# Side-chain substitutions in a minibinder against a Pseudonocardiaceae thioesterase

The target is a predicted thioesterase from Pseudonocardiaceae, possibly one domain of the full protein.

Target sequence: MTVVETIEGSGSKLVEDDDCATRWGNEGLHVLSTPSILGSMEKVCVDLMAPKLEPGEMTVGVDVQLAHLAPTPKGDTVTFEVVMRRDGRTIDVEFVATDSRGTVVSKGTHKRAIINKDRFLAKLAAMA

The site combines a strand running through target Val60 to Val64 with a helix bearing target Arg119, Phe120, Lys123, Leu124 and Met127. The binder is a helical, 64-residue miniprotein.

Starting sequence: NSSDEDGMDAAELNLMIMIAVQKENEPLAKRVLKLMKEKGYPISSYAAQFLEDAEKNLGWKLDF

Co-folded model of the target and the binder:
Amino acid sequence: MTVVETIEGSGSKLVEDDDCATRWGNEGLHVLSTPSILGSMEKVCVDLMAPKLEPGEMTVGVDVQLAHLAPTPKGDTVTFEVVMRRDGRTIDVEFVATDSRGTVVSKGTHKRAIINKDRFLAKLAAMA
Amino acid sequence: NSSDEDGMDAAELNLMIMIAVQKENEPLAKRVLKLMKEKGYPISSYAAQFLEDAEKNLGWKLDF
């Protein structure tokens, strides 16, 4: 049986123009885009993991399963709650995003991996 | 503590693919894809998106 560390936290995002579906060419559709949900959720994970990492370590996204369940208009705030379970270099994430009224906007799962930055860069240089 | 047994894992290779696309380095991307195929490592959803964008926007012809 491996030791699993659980890290929980949250972060909020005000929906702004750059977060909206209009970036996909959907003119006039000022609602939070699916890609922006993913990016905001990942930022919460990165920020929560940063103090738990050894010097020279970082996390990278590996996989995601995301359901986009409700539209969120520009000007509303979405709160991302994550539960991360670290098992060695693997981090399994569950997330829920809710708007200011408590509506579930999105939920899903995500996987991240811990890598050593300098070691990775050395290997990249050797292959380039 | 052999460095040969600490070779690059699936997460590192998928990150290297994304960097290769970002730097428009097609030879590196192809070399990493070949290595991943030899090791049996799956391409992550993130790296797959970068490769699809490279085929669409940079005209790369990839076999993955």
């Amino acid at each position: 049986m491996t030791v699993v560390e659980t890290i929980e936290g949250s972060g909020s995002k005000l929906v702004e123009d750059d977060d909206c579906a209009t970036r996909w060419g959907n003119e006039g559709l000022h609602v939070l885009s699916t890609p922006s949900i993913l990016g905001s959720m990942e930022k919460v994970c990165v920020d929560l993991m940063a103090p738990k990492l050894e010097p020279g370590e970082m996390t990278v996204g590996v996989d995601v399963q995301l359901a986009h369940l409700a539209p969120t208009p520009k000007g509303d705030t979405v709160t991302f709650e994550v539960v991360m379970r670290r098992d060695g270099r693997t981090i399994d994430v569950e997330f829920v995003a809710t708007d200011s009224r408590g509506t579930v906007v999105s939920k899903g799962t995500h996987k991240r991996a811990i890598i050593n930055k300098d070691r990775f860069l050395a290997k990249l240089a050797a292959m380039a | 503590n052999s460095s040969d047994e600490d070779g690059m894992d699936a997460a590192e290779l998928n990150l290297m693919i994304m960097i290769a696309v970002q730097k428009e380095n097609e030879p590196l991307a192809k070399r990493v894809l070949k290595l991943m195929k030899e090791k049996g490592y799956p391409i992550s959803s993130y790296a797959a998106q970068f490769l699809e964008d490279a085929e669409k926007n940079l005209g790369w012809k990839l076999d993955f």

All structures and outcomes here are computed, and none has been tested experimentally. Each variant is built on and compared with the incumbent, the best design so far. Substitutions are always in the binder.

## Lysine in place of Leu15, phenylalanine in place of Leu28

Adding this pair to the binder should make binding far weaker. In the starting design, Leu15 in the first helix rests against target Val60 and Phe120, while Leu28 in the second meets target Met127 and Ala128. The variant has no reliable pose. Burying a charge could be costly, as could the larger ring, but the effects cannot be separated.

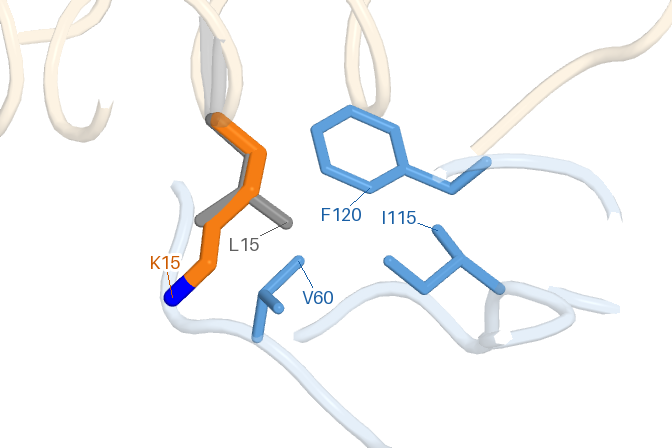
Lysine in place of Leu15, overlaid on the earlier pose near target Val60, Ile115 and Phe120, with the old side chain gray, the new one orange and target residues blue. Only one of the repeated predictions is pictured each time, with dashes for its possible hydrogen bonds; the discussion ignores those that don't recur across predictions.

## Aspartate in place of Glu12, phenylalanine in place of Leu15

These substitutions are likely very detrimental to binding, and no convincing complex emerges. Glu12 lies against target Ile115 and Phe120 and forms a salt bridge with target Lys123. Aspartate keeps the charge but may fall short, while phenylalanine may crowd the space Leu15 fills.

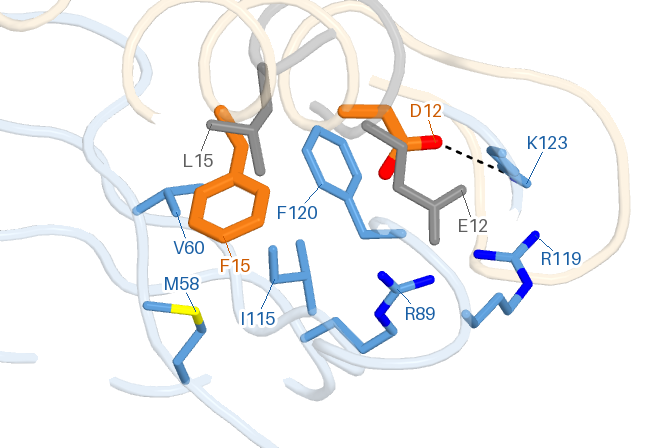
Aspartate in place of Glu12 and phenylalanine in place of Leu15, with target Val60, Ile115, Phe120 and Lys123.

## Valine in place of Leu35

Once valine is introduced, the design is predicted to become a much tighter binder, and it takes over as incumbent. Leu35, in the second helix, only grazes target Met127, whereas the shorter valine packs against it, perhaps by letting the helix settle closer.

The first helix also rearranges its contacts. Binder Glu5 pairs with target Arg119, Met8 moves from target Lys123 to Arg89 and Ile115, and Asp9 loses its bridge to target Arg89.

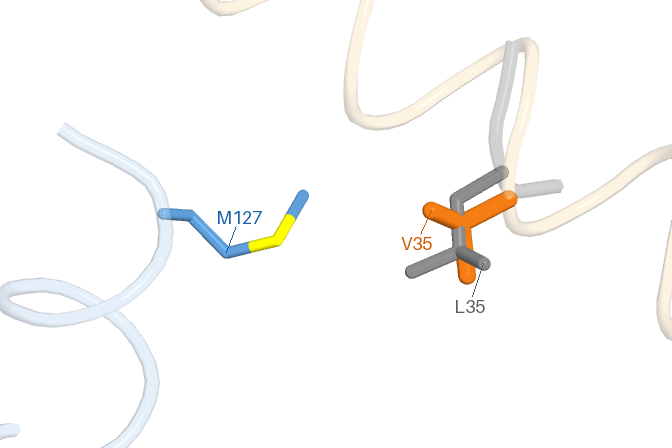
Valine in place of Leu35, beside target Met127.

## Leucine in place of Ala10, glutamine in place of Met18

With these in the first helix, the modelled interaction weakens. Position 10 has no lasting target contact either way, and Gln18 brushes target Glu42 where methionine had no stable partner. Binder Leu15 and Arg31 even gain packing, so the contacts do not explain the decline.

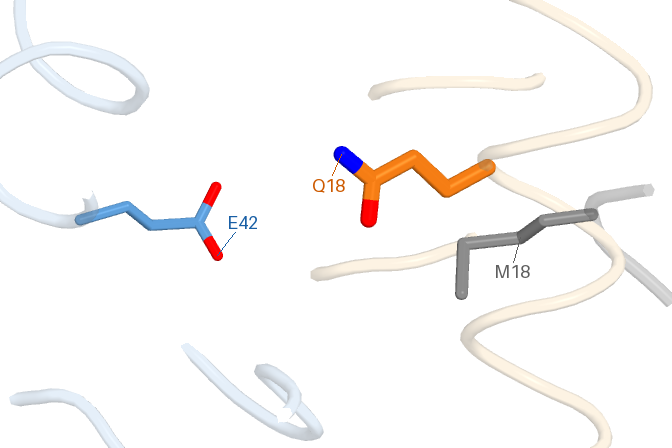
Glutamine in place of Met18, near target Glu42.

## Lysine in place of Glu24, glycine in place of Ser44

Adding both loop substitutions should make binding tighter, and both are carried forward. Position 24 stays clear of the target. Ser44 packs against target Val62 and hydrogen-bonds to its backbone; glycine only skims target Val62 and Asp63, but binder Tyr46 gains a backbone-to-backbone hydrogen bond with Val62.

A more flexible loop may align better with the strand, although the charge reversal at 24 could also contribute.

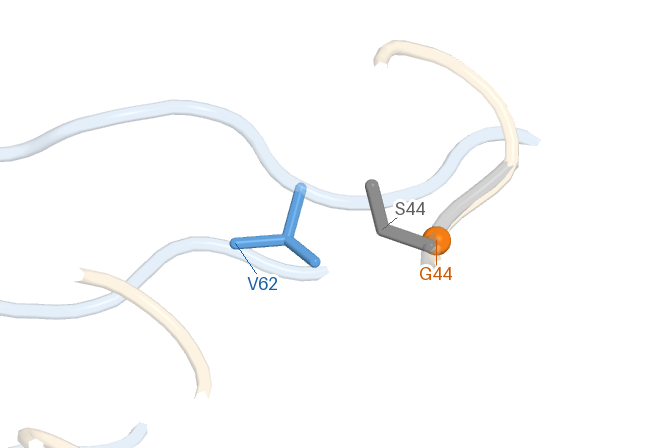
Glycine in place of Ser44, beside target Val62.

## Methionine in place of Ser45

Methionine here is likely highly detrimental to binding, leaving no dependable pose. Ser45, at the start of the third helix, hydrogen-bonds with target Asp63 and the backbones of target Val62 and Val64. Methionine lacks the hydroxyl and is probably too long to fit so near the strand.

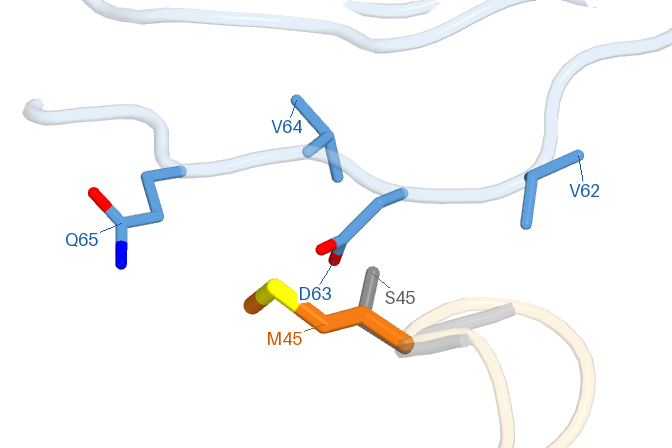
Methionine in place of Ser45, overlaid on the earlier pose beside target Val62, Asp63 and Val64.

## Lysine in place of Glu5, threonine in place of Val32

With this pair, the design is expected to become a far weaker binder. Glu5's salt bridge to target Arg119 disappears, and lysine finds no regular partner. Val32 packs against target Met127, which the similarly shaped but more polar threonine hardly reaches. Binder Met8 also shifts back to target Lys123. Either substitution could account for the loss.

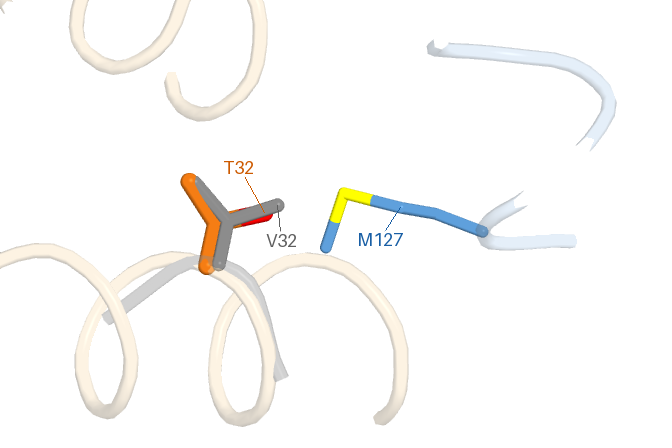
Threonine in place of Val32, near target Met127.

## Alanine in place of Gly44

Once alanine is introduced, the predicted interaction weakens sharply and no trustworthy pose remains. Gly44's light touch on target Val62 and Asp63 hardly explains this. The loop may prefer a conformation easiest for glycine, with the earlier serine compensating through a hydrogen bond that alanine's methyl cannot make.

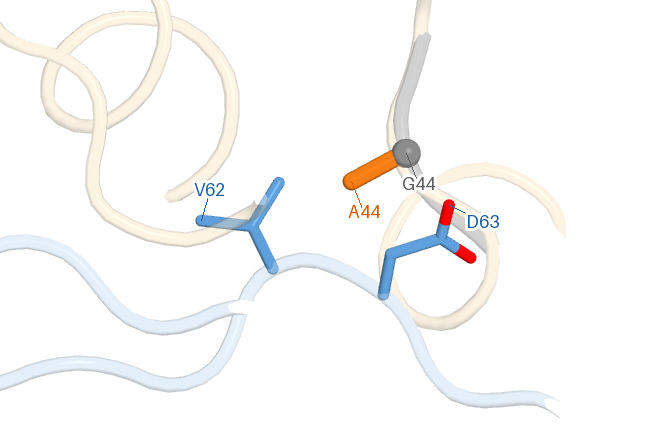
Alanine in place of Gly44, overlaid on the earlier pose near target Val62 and Asp63.

## Alanine in place of Gly7, leucine in place of Ala11

Adding these to the first helix should make binding much weaker. Position 7 loses its faint contact with target Thr90 and Ala113. Leu11 packs against target Val62 and Ala113, which alanine only grazes, but binder Met8 and Glu12 both lose target Ile115. The added bulk may prop the helix away from its other partners.

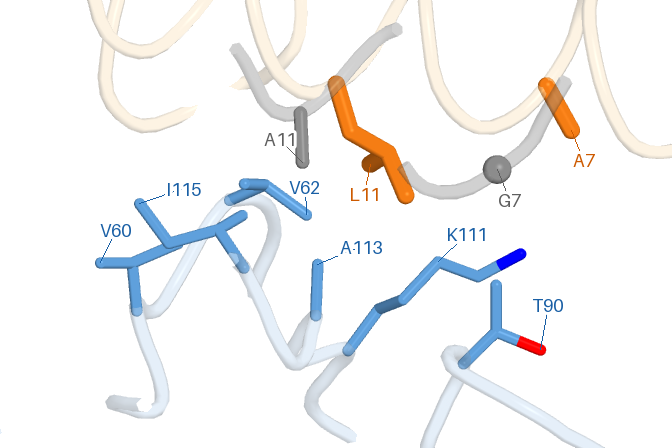
Leucine in place of Ala11 and alanine in place of Gly7, with target Val62, Thr90, Ala113 and Ile115.

## Aspartate in place of Met16, lysine in place of Ser45

This combination is likely very harmful to binding, and no credible pose is found. Met16 spans target Phe120, Lys123, Leu124 and Met127, a largely greasy surface ill suited to a carboxylate. Lysine might seem a good partner for target Asp63, but like methionine it puts a long chain where serine fits closely. Either change could be enough.

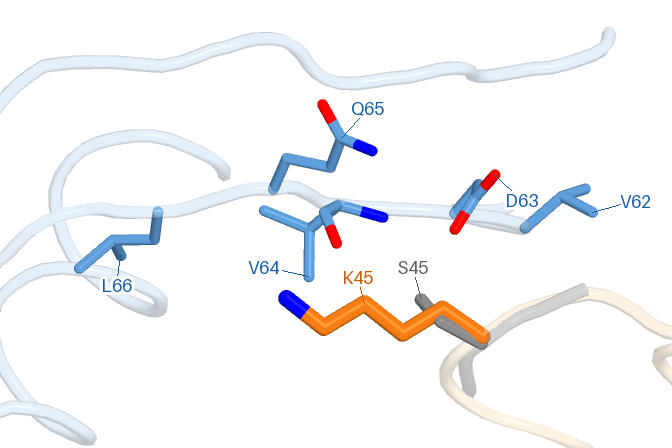
Lysine in place of Ser45, overlaid on the earlier pose beside target Val62, Asp63 and Val64.

## Serine in place of Gly7, leucine in place of Tyr46

Once these are introduced, the design is predicted to become a tighter binder, and it is the new incumbent. Ser7 just brushes target Thr90. Leu46 keeps tyrosine's packing along target Gly61 to Val64 and the backbone bond to Val62, but gives up target Leu38 and the hydrogen bonds to target Glu42 and His110.

Binder Leu15 gains packing on target Val60, while Ser45 loses some contact with target Asp63. A compact side chain at 46 may seat the binder better, though Ser7 could share the credit.

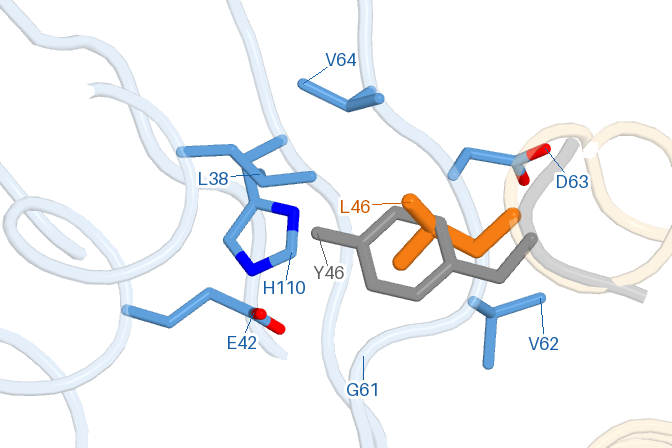
Leucine in place of Tyr46, with target Glu42, Gly61 to Val64 and His110.

## Valine in place of Asp4

With valine here, the computed interaction weakens. Asp4 lies against target Arg89, whereas valine settles on target Lys123, Ala126 and Met127. Binder Glu5 loses its bridge to target Arg119, and Met8 leaves target Arg89 and Arg119. The hydrophobic side chain seems to draw the start of the helix away from the arginines.

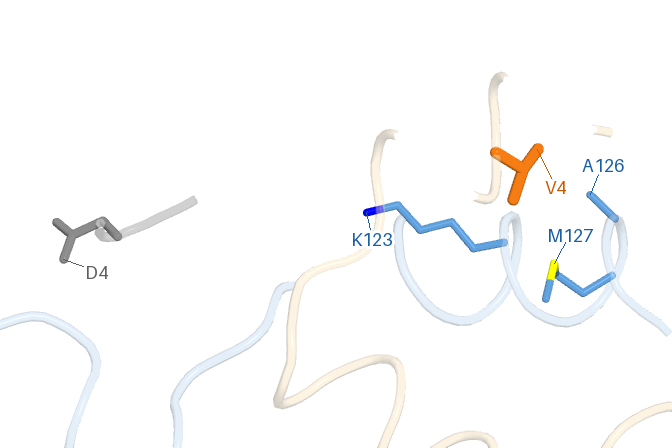
Valine in place of Asp4, with the old binder overlaid on the new pose near target Lys123, Ala126 and Met127.

## Valine in place of Ala29, tyrosine in place of Leu46

Adding this pair should make binding far weaker. Position 29, in the second helix, makes no sustained target contact before or after. Tyrosine recovers its hydrogen bonds to target Glu42 and His110, yet binder Asp4 loses target Arg89, and Glu5 and Met8 lose target Arg119. Fitting the ring may cost the first helix its grip, although Val29 could disturb the fold.

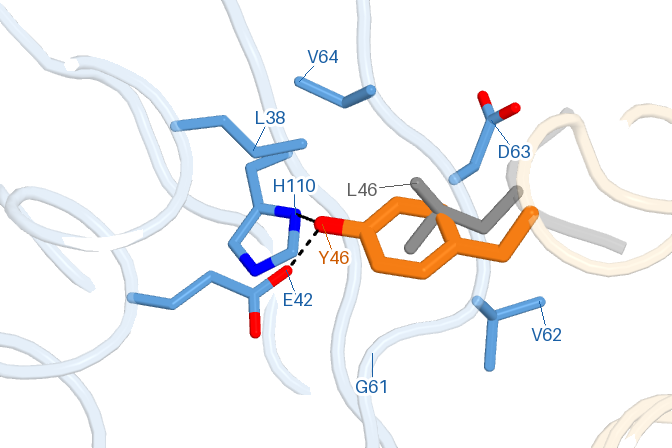
Tyrosine in place of Leu46, with target Glu42, Val62 and His110.

## Valine in place of Ile19

This substitution is likely about neutral for binding, so the incumbent stays. Ile19, in the first helix, packs against target Phe120; valine only grazes target Phe120 and Leu124, and binder Asp4 loses target Arg89. Close packing at 19 appears dispensable.

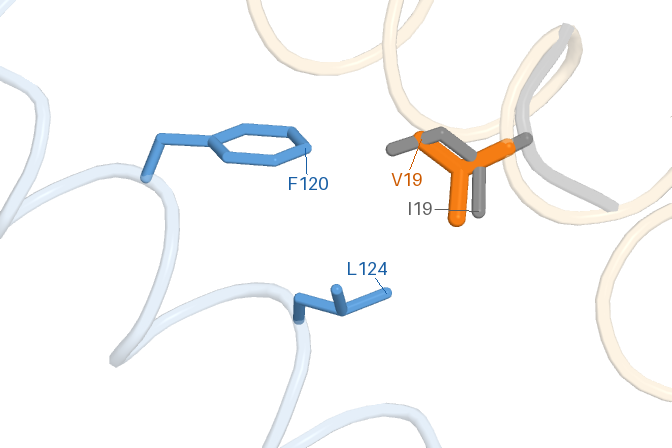
Valine in place of Ile19, near target Phe120 and Leu124.

## Serine in place of Asn1, tyrosine in place of Leu46

With these two, the design is expected to become a much weaker binder. Neither terminal residue holds a target contact. Tyr46 again bonds to target Glu42 and His110, and again binder Asp4 and Glu5 lose their arginine partners. The same result with a different companion points toward tyrosine as the cause, without strictly isolating it.

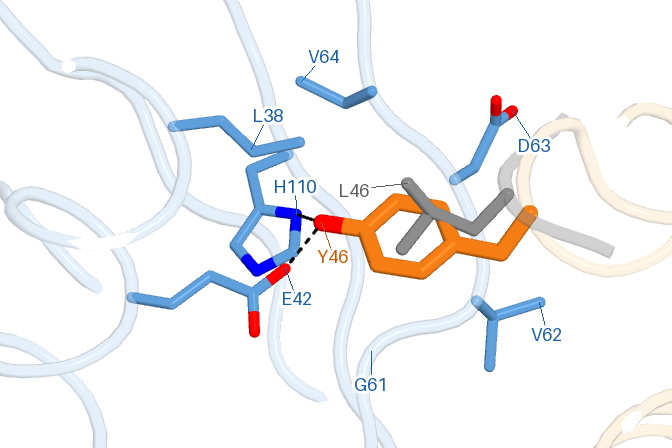
Tyrosine in place of Leu46, with target Leu38, Glu42, Val62 and His110.

## Asparagine in place of Asp9, valine in place of Leu28

Once both are introduced, the predicted interaction weakens greatly, with no well-defined pose. In the incumbent, Asp9 forms a salt bridge with target Lys123 and Leu28 rests on target Met127. Asparagine removes the charge and valine shortens the hydrophobic reach; their shares of the loss are unknown.

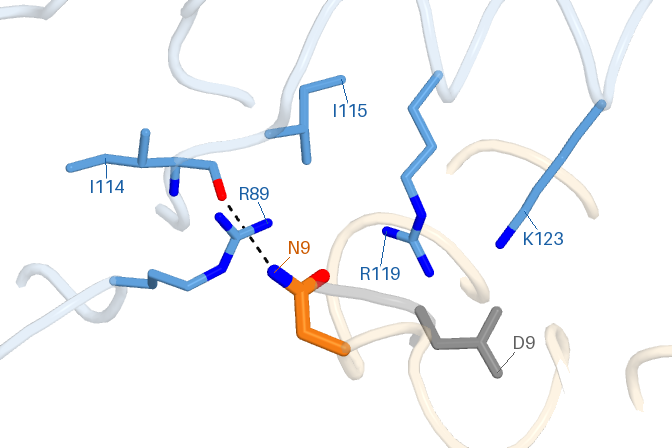
Asparagine in place of Asp9, near target Arg89, Arg119 and Lys123.

## Lysine in place of Glu5, isoleucine in place of Met16

Adding these substitutions should make binding weaker. Lysine again forfeits the bridge to target Arg119. Ile16 keeps target Phe120, Lys123 and Leu124 but misses Met127, which binder Leu13 picks up. Both the lost charge pairing and the shorter, branched side chain are plausible causes.

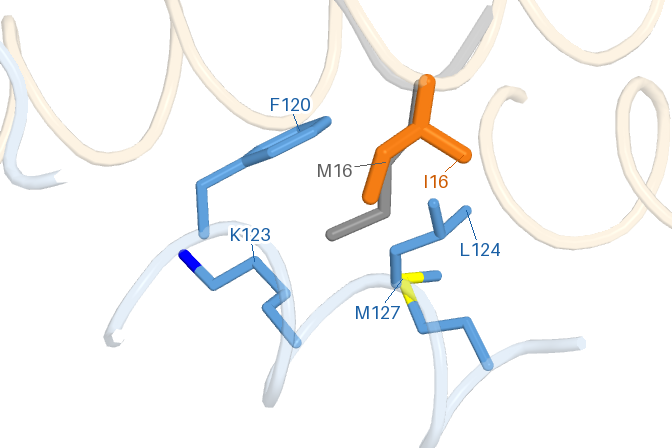
Isoleucine in place of Met16, with target Phe120, Lys123, Leu124 and Met127.

## What this target wants from a binder

The best design carries serine in place of Gly7, lysine in place of Glu24, valine in place of Leu35, glycine in place of Ser44 and leucine in place of Tyr46. It is predicted to bind far better than the starting design, with a confidently modelled interface.

Final sequence: NSSDEDSMDAAELNLMIMIAVQKKNEPLAKRVLKVMKEKGYPIGSLAAQFLEDAEKNLGWKLDF

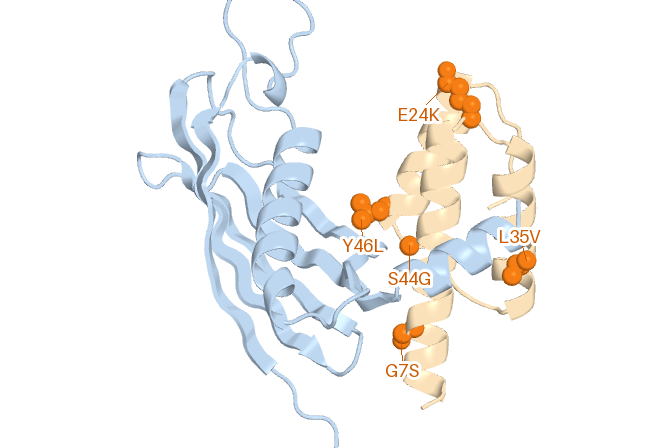
The whole final complex, with the target pale blue, the binder pale orange and side chains that differ from the start as orange spheres.

The predictions favor an acidic first helix facing the target's basic residues: binder Asp4 at Arg89, Glu5 at Arg119, Asp9 at Lys123, and Glu12 bridging Arg119 and Lys123. They also favor flexible or aliphatic hydrophobic side chains alongside, with binder Met8 on target Ile115, and Leu15 and Met16 around target Phe120. Binder Leu28, Val32 and Val35 gather around target Met127, whose backbone accepts a hydrogen bond from binder Arg31. Position 19 accepts isoleucine or valine.

At the target strand, the models prefer compact residues and backbone pairing with Val62: glycine at binder position 44, serine at 45 and probably leucine at 46.

They argue most directly against valine at 4, alanine at 44 and a long side chain at 45. Paired substitutions also caution against lysine at 5, charges at 15 or 16, and added bulk at 11 or 46. Extra local contacts are no guarantee of better predicted binding, particularly when the first helix loses its hold on the target's arginines.